Biochemist: How does a nanobody grip a surface where oily side chains lie among charges that are costly to strip of water? That is the problem at this site on Boletus edulis lectin.

The target is: TYSITLRVFQRNPGRGFFSIVEKTVFHYANGGTWSEAKGTHTLTMGGSGTSGVLRFMSDKGELITVAVGVHNYKRWCDVVTGLKPEETALVINPQYYNNGPRAYTREKQLAEYNVTSVVGTRFEVKYTVVEGNNLEANVIFS

The starting binder, numbered sequentially along its chain, is: QLQLVESGGGLVQPGGSLRLSCEASGFTFRDDLTAWYRQAPGKQRELVAFILRSGKTKYADSVKGRFTISRDNAKNTVYLQMNSLRPEDTAIYYCAKMVRSGRELYTFYWGKGTPVTVSS

Backbone model:
């Protein structure tokens, strides 16, 4: 069993406030679920090869996804920005698998990733506990 | 102001059918996407299906072949025909519209939901 606990920090004055509008899990057989407590979001996974995606929308209407998971017993993450409405977490989560267009990003097993969107919002995902079965990461909007 | 009202939910036996409706008021011809989402008790909200302004549709794998999304522009209404219903389809079903509000910016409008229960 793996868990990834995300803490979200919004340090983005003038860029809008982000809220989660969709949560998904991808797994072949091991199962997984999102839970929320005390302002954190935890993805609980039955094993390696599972991931989850959170889709965020700002009050200015910007759409992005944050992906986190475990691949070959190591954590990975990604951020996708500039999303159109049809580019939902349900569409994006499976794209990391089955030779999909985002599979190589999962395979990199990144412990951190950052990107600035076309509209100027900076997004960062950084694991703070990078090894073991109880992983932790910060998600920062700025 | 765009408002969305879902209807057509209820109690149905496994294998049965329901047709959900989502009626919009304040419609604009620039709507980009209408979608159905569902949320079961204790579970995460998930996308079920969407239909673009163009008429292009997409479905979650769990409902493909059983559910059909369609649109009647004259009535400003989007439908979800749900066939071969299973207990795992039990959820509150929400209609959503996304309207472009700027460059790479979109506003979500959500309905209040219509409950669907599938049980014997």
């Amino acid at each position: 069993t793996y868990s990834i606990t995300l803490r979200v920090f919004q340090r983005n004055p003038g860029r809008g406030f982000f809220s989660i509008v969709e949560k998904t899990v991808f797994h072949y057989a091991n199962g997984g679920t999102w839970s929320e407590a005390k302002g954190t979001h935890t993805l609980t996974m039955g094993g390696s090869g599972t991931s989850g995606v959170l889709r965020f929308m700002s009050d200015k209407g910007e759409l992005i996804t944050v992906a986190v998971g475990v691949h070959n017993y190591k954590r990975w993450c990604d951020v996708v920005t500039g999303l159109k409405p049809e580019e939902t977490a349900l569409v994006i989560n499976p794209q990391y698998y089955n030779n999909g267009p985002r599979a190589y990003t999962r395979e990199k097993q990144l412990a951190e990733y950052n990107v600035t969107s076309v509209v100027g919002t900076r997004f960062e995902v950084k694991y703070t506990v990078v090894e073991g079965n109880n992983l932790e990461a910060n998600v920062i909007f700025s | 102001q765009l408002q969305l009202v879902e209807s057509g939910g209820g109690l149905v036996q496994p294998g049965g059918s329901l047709r959900l409706s989502c009626e919009a008021s304040g419609f604009t011809f620039r709507d980009d996407l209408t979608a159905w989402y569902r949320q079961a008790p204790g579970k995460q909200r998930e996308l079920v299906a969407f239909i673009l302004r163009s008429g292009k549709t997409k479905y979650a794998d769990s409902v493909k072949g059983r559910f059909t999304i369609s649109r009647d522009n004259a009535k400003n209404t989007v439908y979800l025909q749900m066939n071969s219903l299973r207990p795992e389809d039990t959820a509150i079903y929400y209609c959503a519209k996304m309207v472009r509000s700027g460059r790479e910016l979109y506003t979500f409008y959500w309905g209040k939901g219509t409950p669907v229960t599938v049980s014997s």

Structural biologist: Nothing here is measured; structures and binding effects alike are computational predictions.

Biochemist: Does M98Y+F108L, in the binder's CDR3 loop, weaken binding?

Structural biologist: The starting binder has no reliable placement, so its contacts are unknown. Predicted binding is far stronger, and this becomes the parent sequence. Tyr98 hydrogen-bonds to target Arg55 and rests against Met57, Leu63 and Pro85, while Leu108 meets target Met57. Tyrosine plausibly suits an oily patch with a polar edge, but the two mutations share the credit.

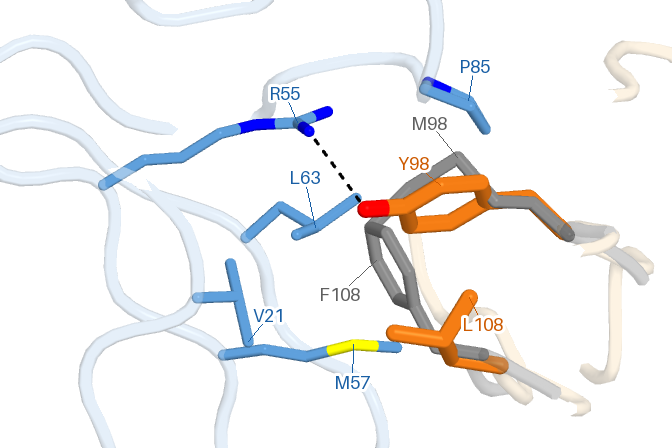
M98Y+F108L near target Arg55, Met57, Leu63 and Pro85, with old side chains gray, new ones orange and target residues blue. Each close-up shows one of several predicted models, with close polar atoms joined by dashes; the text goes by what most predictions agree on, which may be fewer bonds.

Biochemist: Does binding survive Y98F+R103L intact? Besides Tyr98, it changes CDR3's Arg103, which grazes target Val118 and Val119.

Structural biologist: Yes, predicted binding is about the same, and the parent stays. Phe98 loses the hydrogen bond but keeps the packing, and Leu103 brushes target Val119. The ring seems to matter more than its hydroxyl.

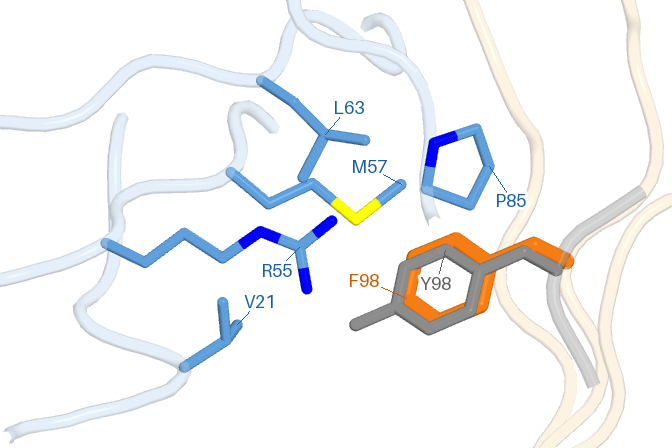
Y98F beside target Arg55, Met57, Leu63 and Pro85.

Biochemist: With Y59N+Y98D, does the binder hold on differently? Tyr59 in CDR2 skims target Leu90, and Tyr98 covers the oily patch.

Structural biologist: Yes, its predicted hold is far weaker, with no dependable pose. A carboxylate probably suits that patch poorly, though Asn59 may contribute.

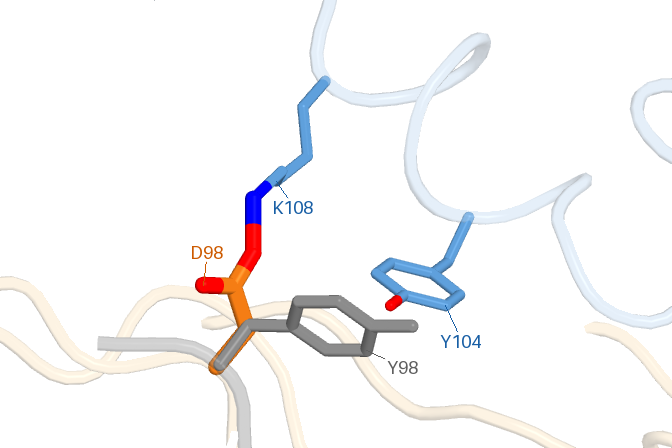
Y98D, with the old binder laid onto the new pose, near target Tyr104 and Lys108.

Biochemist: Does F50H+R103I make a weaker binder? Phe50 in CDR2 lies against target Glu86, Thr88 and Val91, while Arg103 is peripheral.

Structural biologist: No, computed binding is essentially unchanged, so the parent stays. His50 keeps only target Glu86, and Ile103 grazes target Val119. Some of Phe50's packing appears dispensable.

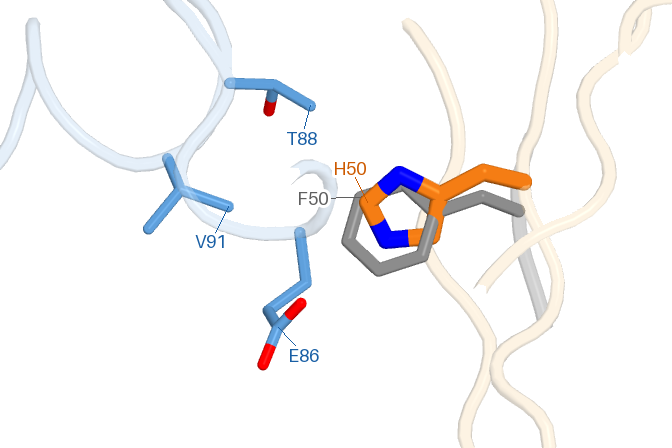
F50H beside target Glu86, Thr88 and Val91.

Biochemist: Does binding withstand L105G+T107K in CDR3? Leu105 sits on target Gly61 and Glu62, and Thr107 just reaches target Met57.

Structural biologist: No, it is predicted to weaken. Gly105 only skims target Lys60 and Gly61, Lys107 stays marginal, and Tyr98 loses target Met57. Glycine may remove packing and loosen the loop.

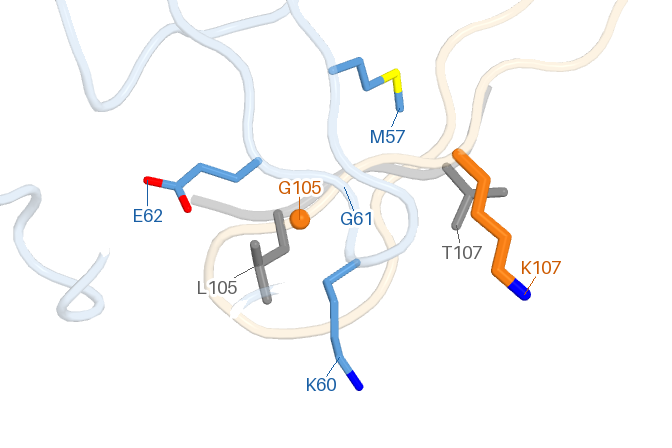
L105G+T107K near target Met57, Lys60, Gly61 and Glu62.

Biochemist: Does Y98F+R100S+T107L change the grip? Tyr98 and Thr107 both reach target Met57, while Arg100 in CDR3 has no steady partner.

Structural biologist: Yes, the modelled grip is far weaker. Phe98 meets target Arg55, Leu63 and Pro85 but loses Met57, which Leu107 brushes, and Ser100 remains unengaged. Since Phe98 is tolerated in another design, suspicion falls on the other mutations or the combination, but the contacts offer no clear cause.

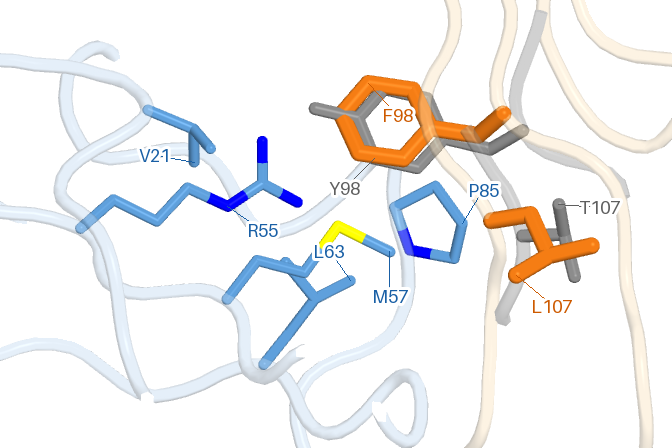
Y98F+T107L near target Arg55, Met57, Leu63 and Pro85.

Biochemist: Does R30N+D32V+T107K weaken binding? Arg30 and Asp32 in CDR1 make no lasting contact, and Thr107 grazes target Met57.

Structural biologist: No, predicted binding strengthens, and this is the new parent sequence. Val32 settles against target Pro85, while Asn30 has no partner and Lys107 remains marginal. Nonpolar contact with the proline ring is a plausible reason, though D32V is not isolated.

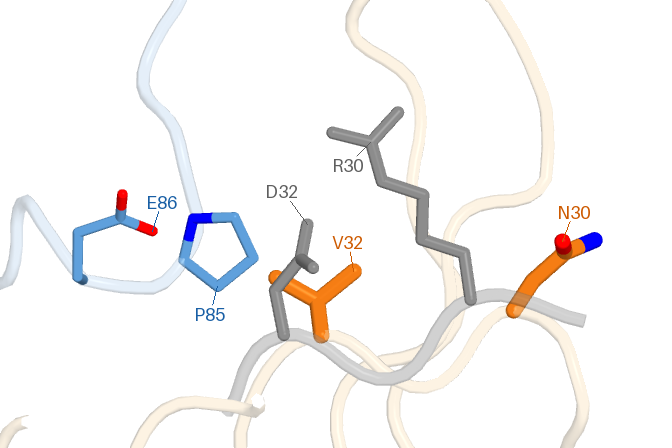
R30N+D32V with target Pro85 and Glu86.

Biochemist: Does binding survive K58V+Y98V? Lys58 in CDR2 leans on target Val91, and Tyr98 still spans its patch.

Structural biologist: Not intact; it is predicted to weaken. Val58 scarcely reaches target Leu90 and Val91, and Val98 retains only target Pro85. Valine may be too short at either position.

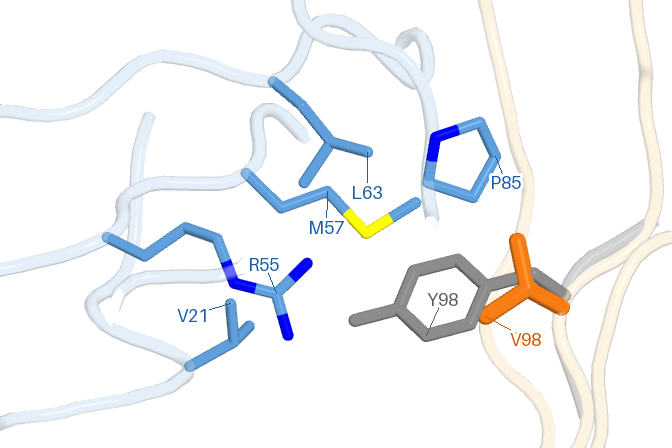
Y98V beside target Arg55, Met57, Leu63 and Pro85.

Biochemist: Does the hold change with F50R+Y59L+Y106N? Phe50 and Tyr59 face target Val91 and Leu90, respectively. CDR3's Tyr106 lies against target Leu63, Lys84 and Pro85, with a backbone-to-backbone hydrogen bond to Gly61.

Structural biologist: Yes, the computed hold is far weaker, with no convincing placement. Removing three aromatic rings probably costs packing, but the blame cannot be divided.

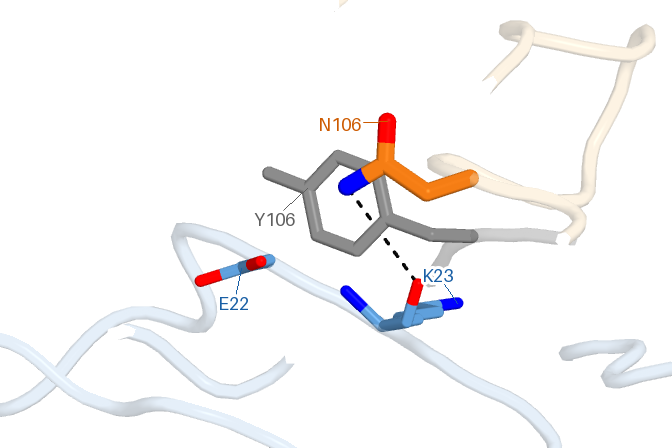
Y106N, with the old binder superposed on the new pose, near target Glu22 and Lys23.

Biochemist: Is L33E+R103L a weaker binder? Leu33 in CDR1 contacts target Pro85 and Glu86, and Arg103 skims target Val118 and Val119.

Structural biologist: Yes, far weaker in the prediction. Glu33 keeps target Pro85 and hydrogen-bonds to the backbone of Glu86, but binder Phe50 loses target Thr88 and Val91. Leu103, tolerated earlier, grazes target Val119. Placing one acid beside another is the likelier problem.

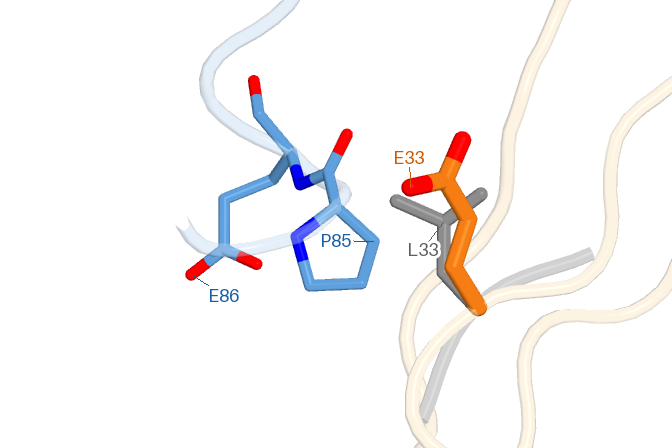
L33E beside target Pro85 and Glu86.

Biochemist: Does binding stay intact with V32L+L105E? Val32 touches target Pro85, and Leu105 covers target Gly61 and Glu62.

Structural biologist: No, expected binding falls sharply, and the pose becomes uncertain. Glu105 might repel target Glu62, or Leu32 might crowd the proline.

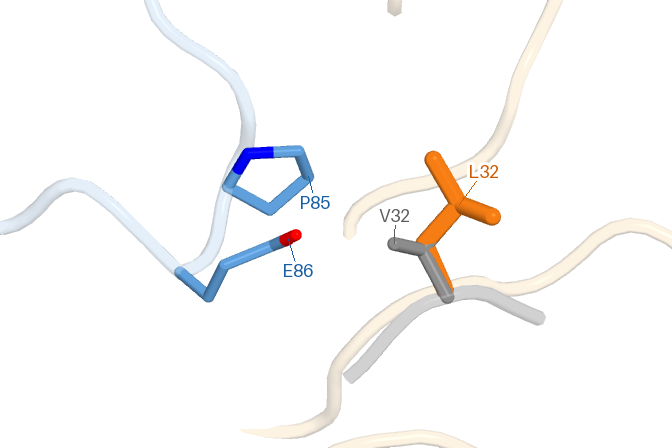
V32L beside target Pro85 and Glu86.

Biochemist: If we swap in K58F+S101L, is the hold different? Lys58 rests on target Val91, and CDR3's Ser101 brushes target Lys60.

Structural biologist: Yes, it is predicted to hold better, and becomes the parent sequence. Phe58 covers both Leu90 and Val91 on a target helix, while Leu101 still only brushes the lysine. A broad ring on two oily side chains is the likelier explanation, although the mutations come together.

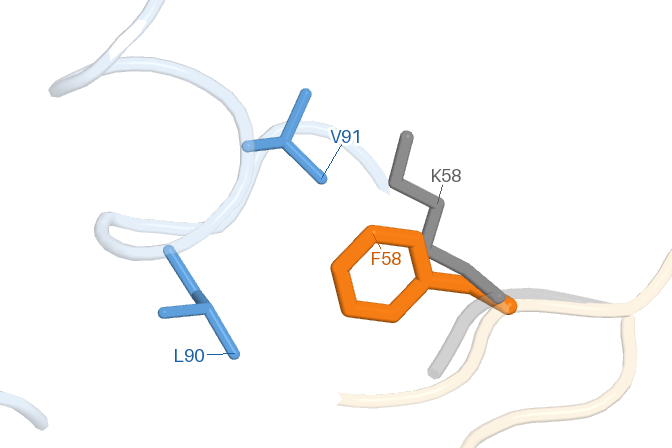
K58F beside target Leu90 and Val91.

Biochemist: Does L105S+Y106H weaken binding? Both old residues engage target Gly61, and Tyr106 also covers Leu63, Lys84 and Pro85.

Structural biologist: Yes, predicted binding is far weaker, with no trustworthy pose. Smaller, more polar side chains probably cannot replace that packing.

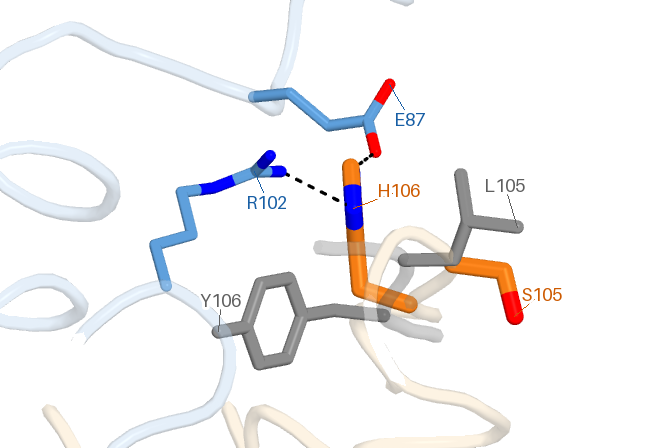
L105S+Y106H, with the old binder laid onto the new pose, near target Glu87 and Arg102.

Biochemist: Does binding survive Y98L+E104S? Tyr98 occupies its usual patch, and CDR3's Glu104 meets target Gly82 and Val118.

Structural biologist: No, modelled binding drops steeply, and the binder cannot be placed reliably. Leucine may be a poor substitute for a flat ring, or shortening residue 104 may be responsible.

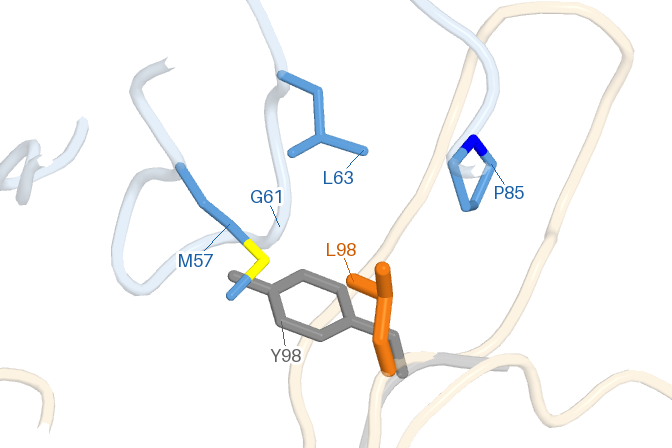
Y98L, with the old binder superposed on the new pose, near target Met57, Gly61, Leu63 and Pro85.

Biochemist: Does E104D+L105G alter the grip? The old pair spans target Gly82, Val118, Gly61 and Glu62.

Structural biologist: Yes, the predicted grip is far weaker. Asp104 shifts to target Val119, and Gly105 skims target Lys60 and Gly61. Binder Val32, Phe50 and Tyr98 each lose a contact, suggesting that the disturbance spreads.

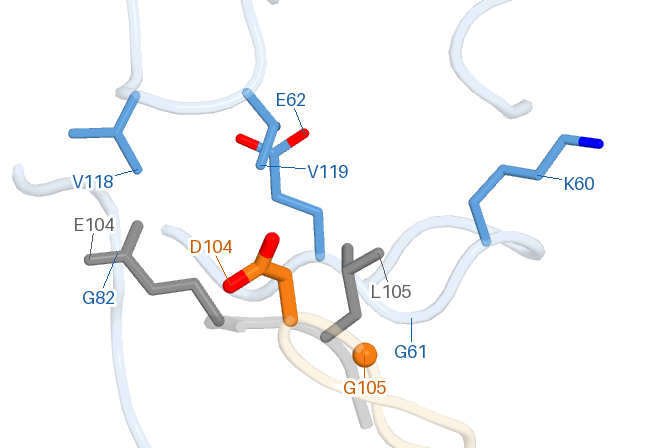
E104D+L105G near target Gly61, Glu62, Gly82, Val118 and Val119.

Biochemist: Is R53S+E104D+L105G weaker than the parent? It changes the same pair plus CDR2's Arg53, which has no stable target contact.

Structural biologist: Yes, computed binding is far weaker. Ser53 stays unengaged, Asp104 and Gly105 make only glancing contacts, and Tyr106 loses target Lys84. The shared pair of mutations probably accounts for the decline.

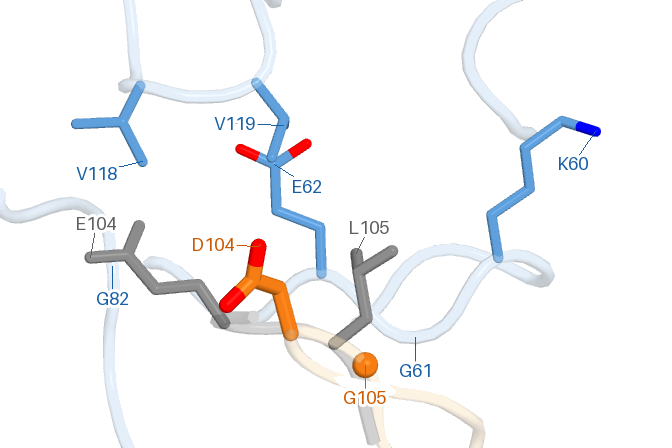
E104D+L105G with target Lys60, Gly61, Gly82, Val118 and Val119.

Biochemist: Does binding withstand F58K+E104G? Phe58 covers target Leu90 and Val91, and Glu104 meets target Gly82 and Val118.

Structural biologist: No, it is predicted to weaken. Lys58 merely grazes target Val91, and Gly104 brushes target Gly61 and Glu62. Lost packing at either position could explain it.

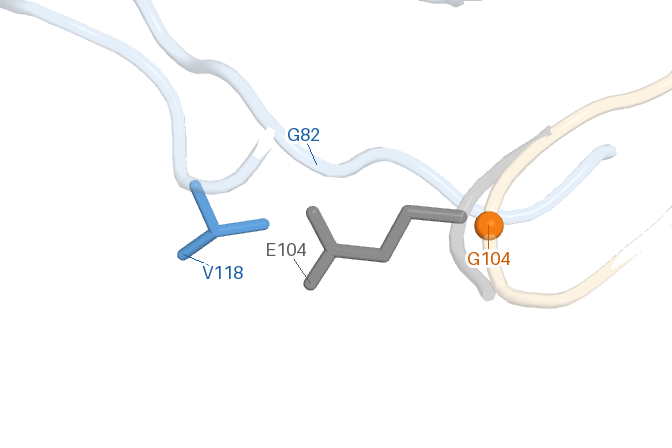
E104G beside target Gly82 and Val118.

Biochemist: Which design ranks highest overall?

Structural biologist: The one carrying R30N+D32V+K58F+M98Y+S101L+T107K+F108L, which has a confidently modelled interface and is predicted to bind far better than the start.

Its sequence is: QLQLVESGGGLVQPGGSLRLSCEASGFTFNDVLTAWYRQAPGKQRELVAFILRSGKTFYADSVKGRFTISRDNAKNTVYLQMNSLRPEDTAIYYCAKYVRLGRELYKLYWGKGTPVTVSS

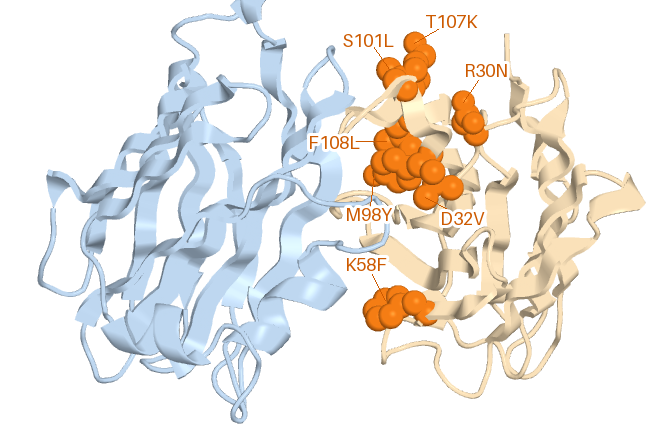
The final complex, with the target pale blue, the binder pale orange and side chains that differ from the start as orange spheres.

Biochemist: So what does this target want from a binder?

Structural biologist: The predictions favor an aromatic ring at binder position 98, over target Met57, Leu63 and Pro85, with Leu108 nearby. They favor keeping Glu104, Leu105 and Tyr106, which pack against the target and pair with the backbone of its Gly61. Nonpolar Val32 and Leu33 appear to suit target Pro85, as Phe58 suits the helix at Leu90 and Val91. Binder position 103 tolerates leucine or isoleucine, and 50 tolerates histidine.

Designs fare worse in the predictions with acids at binder positions 33, 98 or 105, or with short side chains at 98 or 104 through 106. Because every design changes several residues, these individual preferences remain inferences.